The target was a helix-turn-helix type 11 domain-containing protein from Nostocales, with the sequence: MNYINQIILEQLRSGGKTAGELKDTLECSYSVLDKALRELIEASEIEPGWSNDDCPVRIYKLKRKQGAIPFWMNQ

The starting antibody Fv, numbered sequentially along each chain, was: VH: EVQLVESGGGLVQPGGSLRLSCAASGFTLEDYELSWVRQAPGKGLEWVSLIDEEGRTFYADSVKGRFIISRDNSKNTLYLQMNSLRAEDTAVYYCARSNDFRGLEVWGQGTTVTVSS VL: DIQLTQSPSFLSASVGDRVTITCRASQGIFLHLAWYQQKPGKAPKLLIYGADKLESGVPSRFSGSGSGTEFKLTISSLQPEDFATYYCQQDFQTTKFTFGQGTRLEIK

Predicted structure:
């Protein structure tokens, strides 16, 4: 797992983010970001989702793993 | 082997109701995002509704409050309940599947809904 | 709401020509854009996803480019079977303006 993929995973620990938010943090091209996101999706580290608002937008989020702490315990 | 087949289209009066079905084979519906897309005669494509893998539902403004998307995982079938139908709902209705931002990669053949007096 | 506008709405070209269709989004959609081909009486067919990824089984003469708000579909050497209507589609926001209005391509 390369450096860019690790930064993406760290950024997503605080919640789902759009491609724009991730690109701004990484200061990379869309091409580099797209490759990293596809690698992480194929590795089952992240998944697509929808933001939780009245006009939902596409986000990327960490894929939940077996044995993860239930949501209500992490509030 | 992956296939989507729509059914349930027909002629209905304004104000009426109709339920469309989309039977899936070769894959499990709940693993994918599913959409309904419609096309009025001689017009472009219009996205209608989506249900995601977690069961969250989304609607175009033109149908919100009148149409209900749902799925029955035991029958591997997607539904569109259409209520309070209007003439402008006349269209071919397609169901389509997507996964991981790959676009609508699988489409059914479409079923025709005509809303007319 | 995100609106997609395609240009041109209609295009006539000769076999062998290089053809480019543009899709402009009213807001940034990053790479969340797909291109579809539709022939009369048929369901749409996915050509390009993620702005520039070629769908399996699609001829390599088709390519996509762009990011943010401006995207292009290019056919490098037009073939007779490419007569169709082309649509761009955003999957960033689930509003009613998910598809562009379409571009009808006719072969001279």
């Amino acid at each position: 797992m390369n450096y860019i993929n690790q930064i993406i995973l760290e950024q997503l620990r605080s919640g789902g983010k759009t491609a724009g938010e991730l690109k701004d943090t990484l200061e990379c091209s869309y091409s580099v970001l797209d490759k990293a996101l596809r690698e992480l999706i194929e590795a089952s580290e992240i998944e697509p989702g929808w933001s939780n608002d009245d006009c939902p937008v596409r986000i990327y989020k960490l894929k939940r793993k077996q044995g993860a702490i239930p949501f209500w315990m992490n509030q | 082997e992956v296939q989507l087949v729509e059914s349930g289209g027909g002629l209905v009066q304004p104000g009426g109701s109709l339920r469309l079905s989309c039977a899936a084979s070769g894959f499990t519906l709940e693993d994918y995002e599913l959409s309904w897309v419609r096309q009025a005669p001689g017009k472009g494509l219009e996205w209608v509704s989506l249900i995601d893998e977690e069961g969250r539902t989304f609607y175009a403004d033109s149908v919100k409050g009148r149409f209900i998307i749902s799925r029955d995982n035991s029958k591997n079938t997607l539904y569109l309940q259409m209520n309070s139908l209007r003439a402008e709902d006349t269209a071919v209705y397609y169901c389509a599947r997507s996964n991981d931002f790959r676009g609508l990669e699988v489409w059914g053949q479409g079923t025709t809904v005509t809303v007319s007096s | 709401d995100i609106q997609l506008t395609q240009s041109p709405s209609f295009l006539s070209a000769s076999v062998g020509d290089r053809v480019t269709i543009t899709c402009r989004a009213s807001q940034g959609i990053f790479l969340h854009l797909a291109w579809y081909q539709q022939k009369p009486g048929k369901a749409p067919k996915l050509l390009i996803y993620g702005a520039d990824k070629l769908e399996s089984g699609v001829p390599s003469r088709f390519s996509g480019s762009g990011s943010g708000t401006e995207f292009k579909l290019t056919i490098s050497s037009l073939q007779p079977e490419d007569f169709a209507t082309y649509y761009c589609q955003q999957d960033f926001q689930t509003t009613k303006f998910t598809f562009g209005q379409g571009t009808r391509l006719e072969i001279k």

All structures and effects on binding described here were computed, not measured.

The first candidate changed light-chain Thr94 to Val, in CDR-L3, and came out level with the start in the prediction. Both residues lay against the target's Trp50, and valine simply put a methyl group where threonine had a hydroxyl. A backbone hydrogen bond to target Pro56 appeared without evident benefit, and the mutation was not kept.

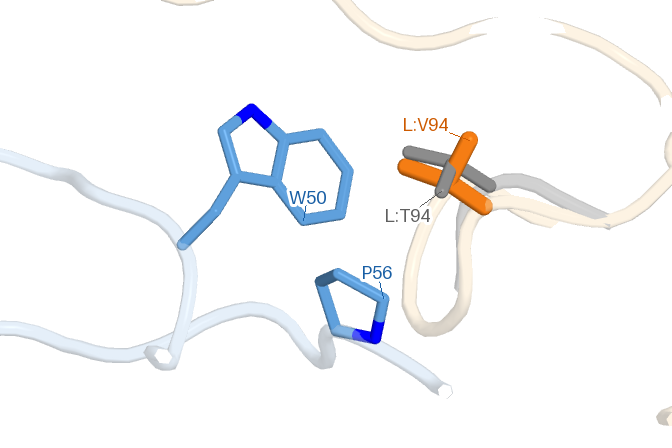
Light-chain Thr94 to Val beside target Trp50 and Pro56, with the old side chain gray, the new one orange and target residues blue. In every panel, a dashed line is a polar contact in that particular model; only those that persist from model to model count as bonds in the text.

Changing light-chain Asp91 to Leu, also in CDR-L3, was predicted to improve binding. Aspartate had made a backbone hydrogen bond to the target's Arg58, whereas leucine only grazed that residue and Trp50. Heavy-chain Phe101 also lost its packing with target Pro48 and Arg58, so the contacts did not explain the gain. Possibly the charged aspartate had been costly to shield from water. This candidate became the best design so far.

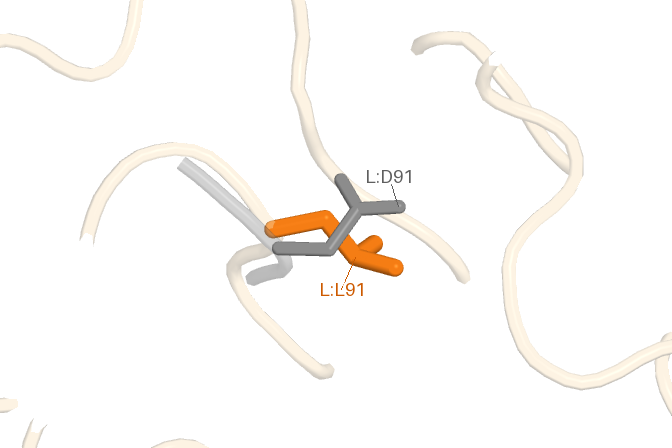
Light-chain Asp91 to Leu, with no target residue near enough to be drawn.

A candidate with light-chain His32 to Tyr, in CDR-L1, came out behind in the prediction and was dropped. Histidine had rested against the target's Arg58 and Tyr60. Tyrosine kept those contacts, reached Ala19 and hydrogen-bonded to Tyr60. However, light-chain Phe30 lost target Ala19, light-chain Phe92 lost target Thr18, and heavy-chain Phe101 exchanged target Ile41 for Asp34. The larger ring may have made its contacts at its neighbors' expense.

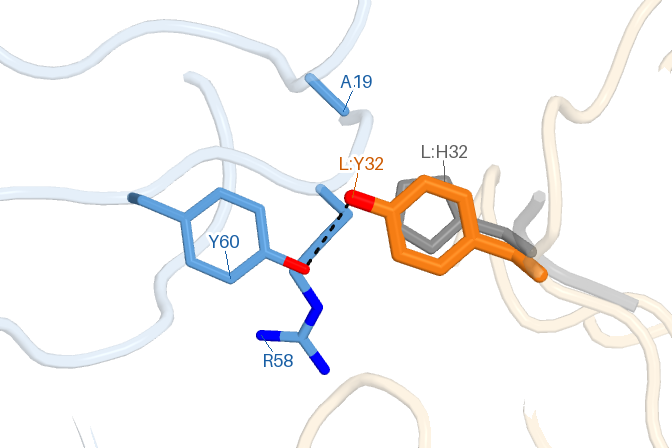
Light-chain His32 to Tyr with target Ala19, Arg58 and Tyr60.

The mutation of heavy-chain Glu33 to Leu, in CDR-H1, was strongly disfavored by the calculation and was discarded. Glutamate had formed a salt bridge with the target's Arg58 while touching and hydrogen-bonding to Trp50. A leucine side chain could supply neither polar interaction. That was a plausible cause, although the variant could not be placed reliably on the target.

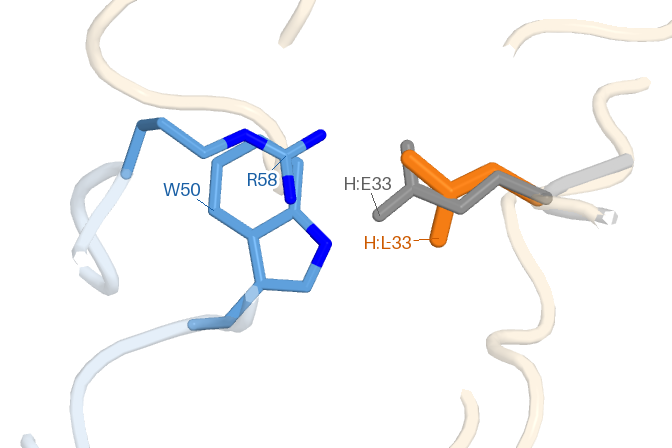
Heavy-chain Glu33 to Leu, overlaid on the earlier design's pose, with target Trp50 and Arg58.

Heavy-chain Arg56 to Tyr, in CDR-H2, and light-chain Phe92 to Arg, in CDR-L3, together came out far behind in the prediction. The heavy-chain arginine had lain along target Trp50 and hydrogen-bonded to Asn52 and the backbone of Trp50 and Ser51. The light-chain phenylalanine had covered target Thr18 and Val57, its backbone pairing with that of Arg58. The variant had no dependable binding orientation, and the loss could not be assigned to either mutation alone. Neither was kept.

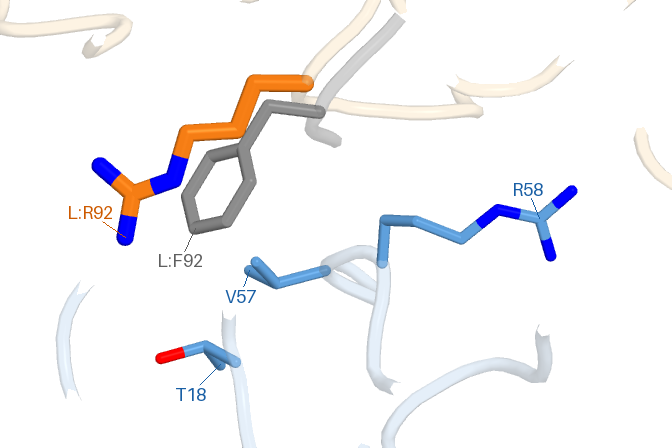
Light-chain Phe92 to Arg with target Thr18, Val57 and Arg58.

Light-chain Phe30 to Leu, in CDR-L1, was predicted to impair binding greatly and was set aside. The ring had lain across Ala19, Gly20 and Tyr30 on the target's helices. The new complex was too uncertain to interpret, but a branched leucine, though also hydrophobic, may have covered this surface less well than a broad, flat ring.

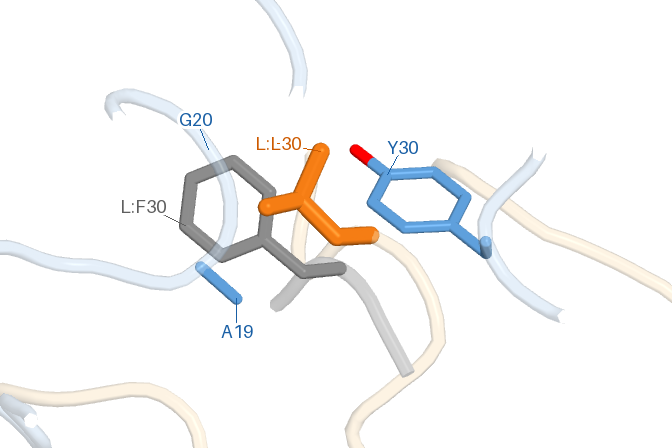
Light-chain Phe30 to Leu, overlaid on the earlier design's pose, with target Ala19, Gly20 and Tyr30.

Shortening heavy-chain Glu54 to Asp, in CDR-H2, left predicted binding essentially unchanged. Either acid formed a salt bridge with the target's Lys61 while sitting near the like charge of its Glu47. Aspartate also paired with target Arg64, and heavy-chain Asp100 gained contacts with target Arg58 and Tyr60, but light-chain Phe30 lost target Ala19. These shifts apparently amounted to little, and glutamate stayed.

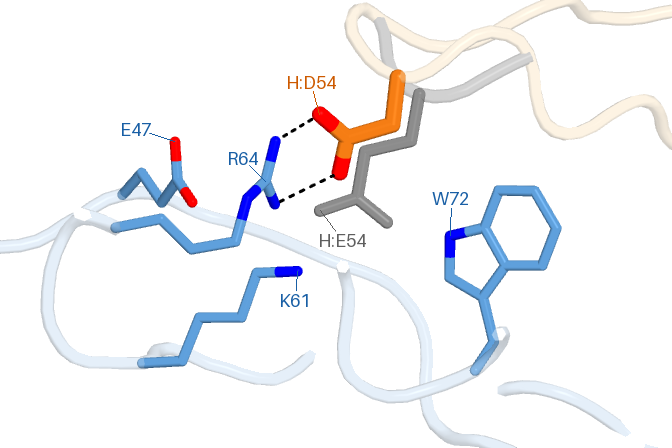
Heavy-chain Glu54 to Asp with target Glu47, Lys61, Arg64 and Trp72.

Light-chain Thr94 to Val, now in the presence of light-chain Leu91, came out ahead in the prediction and was carried forward. Here threonine and valine alike touched the target's Trp50 and made the backbone hydrogen bond with Pro56, so the contacts offered no explanation. The more hydrophobic valine may have suited a loop that had lost its aspartate, since the same mutation had been neutral before.

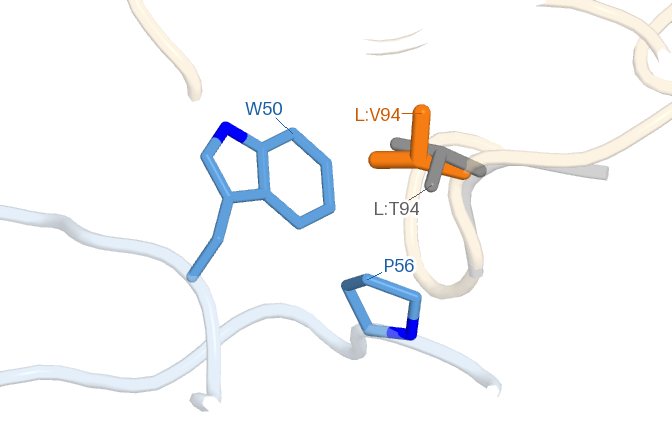
Light-chain Thr94 to Val with target Trp50 and Pro56.

The calculation was indifferent to heavy-chain Asp100 to Gly, in CDR-H3, which was not adopted. Aspartate had only brushed the target's Pro48 and Arg58, so there was probably little to lose, and glycine made a backbone hydrogen bond to Arg58. Light-chain Val94 and Phe97 gained packing with target Pro56 and Trp50, respectively, while light-chain Gln93 lost target Val57.

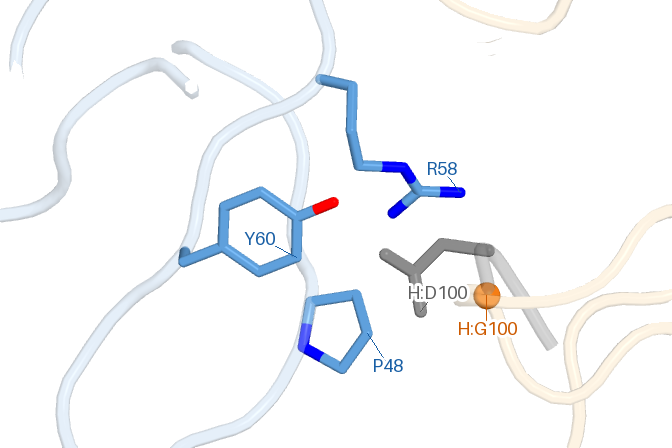
Heavy-chain Asp100 to Gly with target Pro48, Arg58 and Tyr60.

Light-chain His32 to Tyr, repeated with light-chain Val94 in place, fell far behind the best design so far in the prediction. Tyrosine again reached the target's Ala19 and hydrogen-bonded to Tyr60, and light-chain Phe92 again lost target Thr18. This recurring loss suggested that the extra hydrogen bond did not repay the disturbance to nearby packing. Histidine was retained.

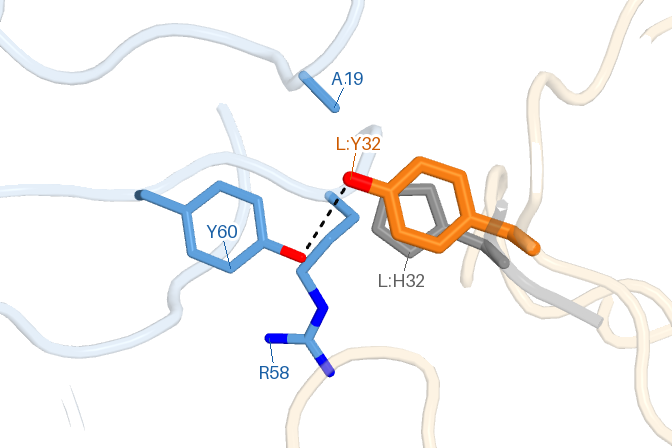
Light-chain His32 to Tyr beside target Ala19, Arg58 and Tyr60.

A candidate combining heavy-chain Glu53 to Thr, in CDR-H2, with heavy-chain Phe101 to Pro, in CDR-H3, was favored by the calculation and became the best design so far. Neither residue at position 53 made lasting contact with the target. Phenylalanine had touched Arg38 and Ile41 on a target helix, and proline kept only Arg38. Meanwhile, heavy-chain Asp52 gained packing with target Trp50, as did heavy-chain Asp100 with target Tyr60. Proline's restricted backbone may have helped position the adjacent aspartate, but neither mutation was tested alone, so the credit belonged to the pair.

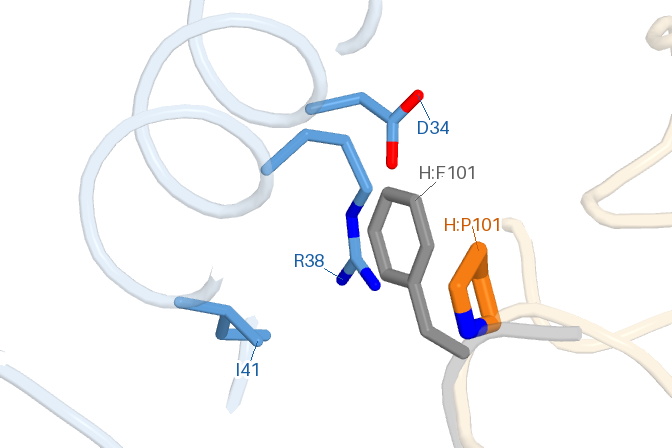
Heavy-chain Phe101 to Pro with target Asp34, Arg38 and Ile41.

Changing light-chain Phe92 to His was predicted to impair binding severely, and phenylalanine stayed. The backbone hydrogen bond with the target's Arg58 survived, but the packing against Thr18 and Val57 vanished. Among other shifts, light-chain Phe30 traded target Gly20 for Leu33 and Asp34, and heavy-chain Asp52 lost target Trp50. The smaller, more polar ring was probably a poor partner for the methyl groups of the target's threonine and valine.

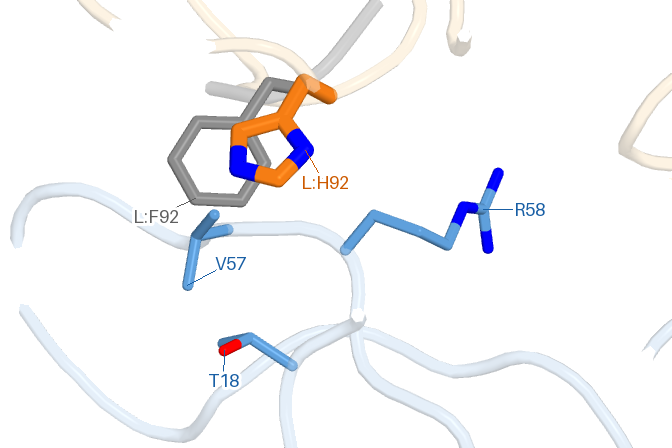
Light-chain Phe92 to His with target Thr18, Val57 and Arg58.

Heavy-chain Asp100 to Gly, now alongside heavy-chain Thr53 and Pro101, came out behind in the prediction and was not kept. In this setting the aspartate had formed salt bridges with the target's Arg38 and Arg58, a backbone hydrogen bond with Arg38 and a hydrogen bond to Tyr60, while nestling against Pro48, Arg58 and Tyr60. Glycine scarcely reached Pro48 and Arg58, and heavy-chain Pro101 moved from target Arg38 to Pro48 and Tyr60. A once dispensable side chain had apparently become useful as its surroundings changed.

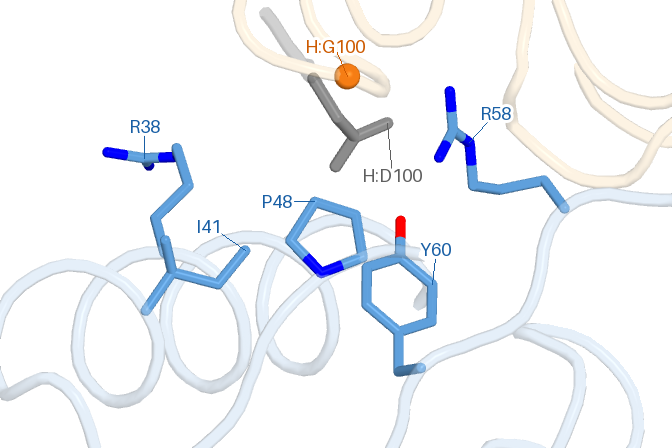
Heavy-chain Asp100 to Gly with target Arg38, Ile41, Pro48, Arg58 and Tyr60.

The combination of heavy-chain Glu33 to Val and heavy-chain Arg56 to Phe was heavily disfavored by the calculation and was discarded. No trustworthy arrangement of the complex emerged. The nonpolar side chains could not reproduce glutamate's bonds to target Trp50 and Arg58, or arginine's to the backbone of Trp50 and Ser51. Because replacing the glutamate alone had already been very costly, the arginine's own importance remained unsettled.

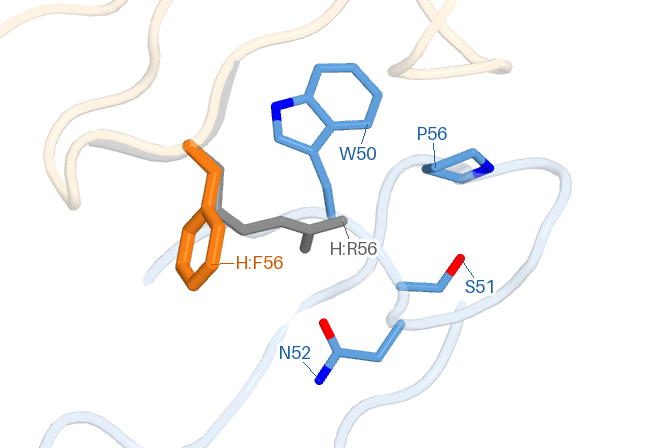
Heavy-chain Arg56 to Phe, overlaid on the earlier design's pose, with target Trp50, Ser51, Asn52 and Pro56.

With heavy-chain Phe58 to Leu, in CDR-H2, the candidate came out far behind in the prediction and was dropped. Phenylalanine had spanned the target's Trp50 and Pro56, whereas leucine reached only Trp50. Heavy-chain Asp52 and Pro101 also lost their packing with target Trp50 and Arg38, respectively. Aromatic rings tend to sit well against proline, and this one may have helped seat the heavy chain.

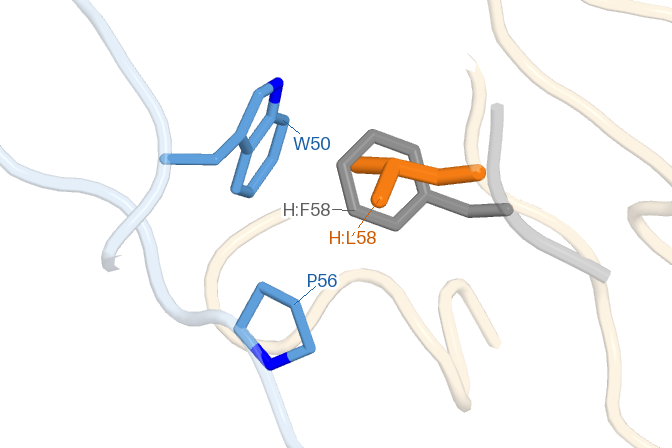
Heavy-chain Phe58 to Leu with target Trp50 and Pro56.

The best design overall carried light-chain Asp91 to Leu and Thr94 to Val, with heavy-chain Glu53 to Thr and Phe101 to Pro. It came out far ahead of the start in the prediction, although its interface was modelled with only moderate confidence.

Its sequence was: VH: EVQLVESGGGLVQPGGSLRLSCAASGFTLEDYELSWVRQAPGKGLEWVSLIDTEGRTFYADSVKGRFIISRDNSKNTLYLQMNSLRAEDTAVYYCARSNDPRGLEVWGQGTTVTVSS VL: DIQLTQSPSFLSASVGDRVTITCRASQGIFLHLAWYQQKPGKAPKLLIYGADKLESGVPSRFSGSGSGTEFKLTISSLQPEDFATYYCQQLFQVTKFTFGQGTRLEIK

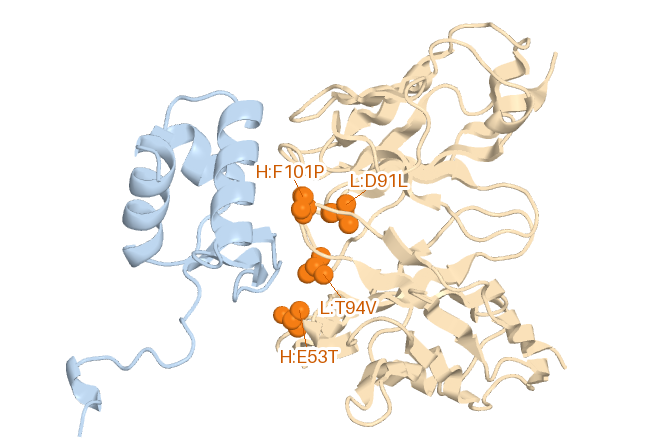
The whole final complex, with the target pale blue, the binder pale orange and side chains that differ from the start as orange spheres.

Against this target, the predictions favored acidic side chains facing its arginines: heavy-chain Glu33 at Arg58 and, once heavy-chain Thr53 and Pro101 were present, heavy-chain Asp100 at Arg38 and Arg58. They also favored broad, nonpolar rings, with light-chain Phe30 on target Ala19, Gly20 and Tyr30, light-chain Phe92 on target Thr18 and Val57, and heavy-chain Phe58 on target Trp50 and Pro56. In CDR-L3 they preferred hydrophobic Leu91 and, alongside it, Val94 against target Trp50. Either acid served at heavy-chain position 54, and heavy-chain Arg56 seemed worth keeping for its hydrogen bonds to the target's backbone, though it was never changed alone. The predictions argued against removing well-paired acids, exchanging those three phenylalanines for smaller or more polar residues, and enlarging light-chain His32 to Tyr.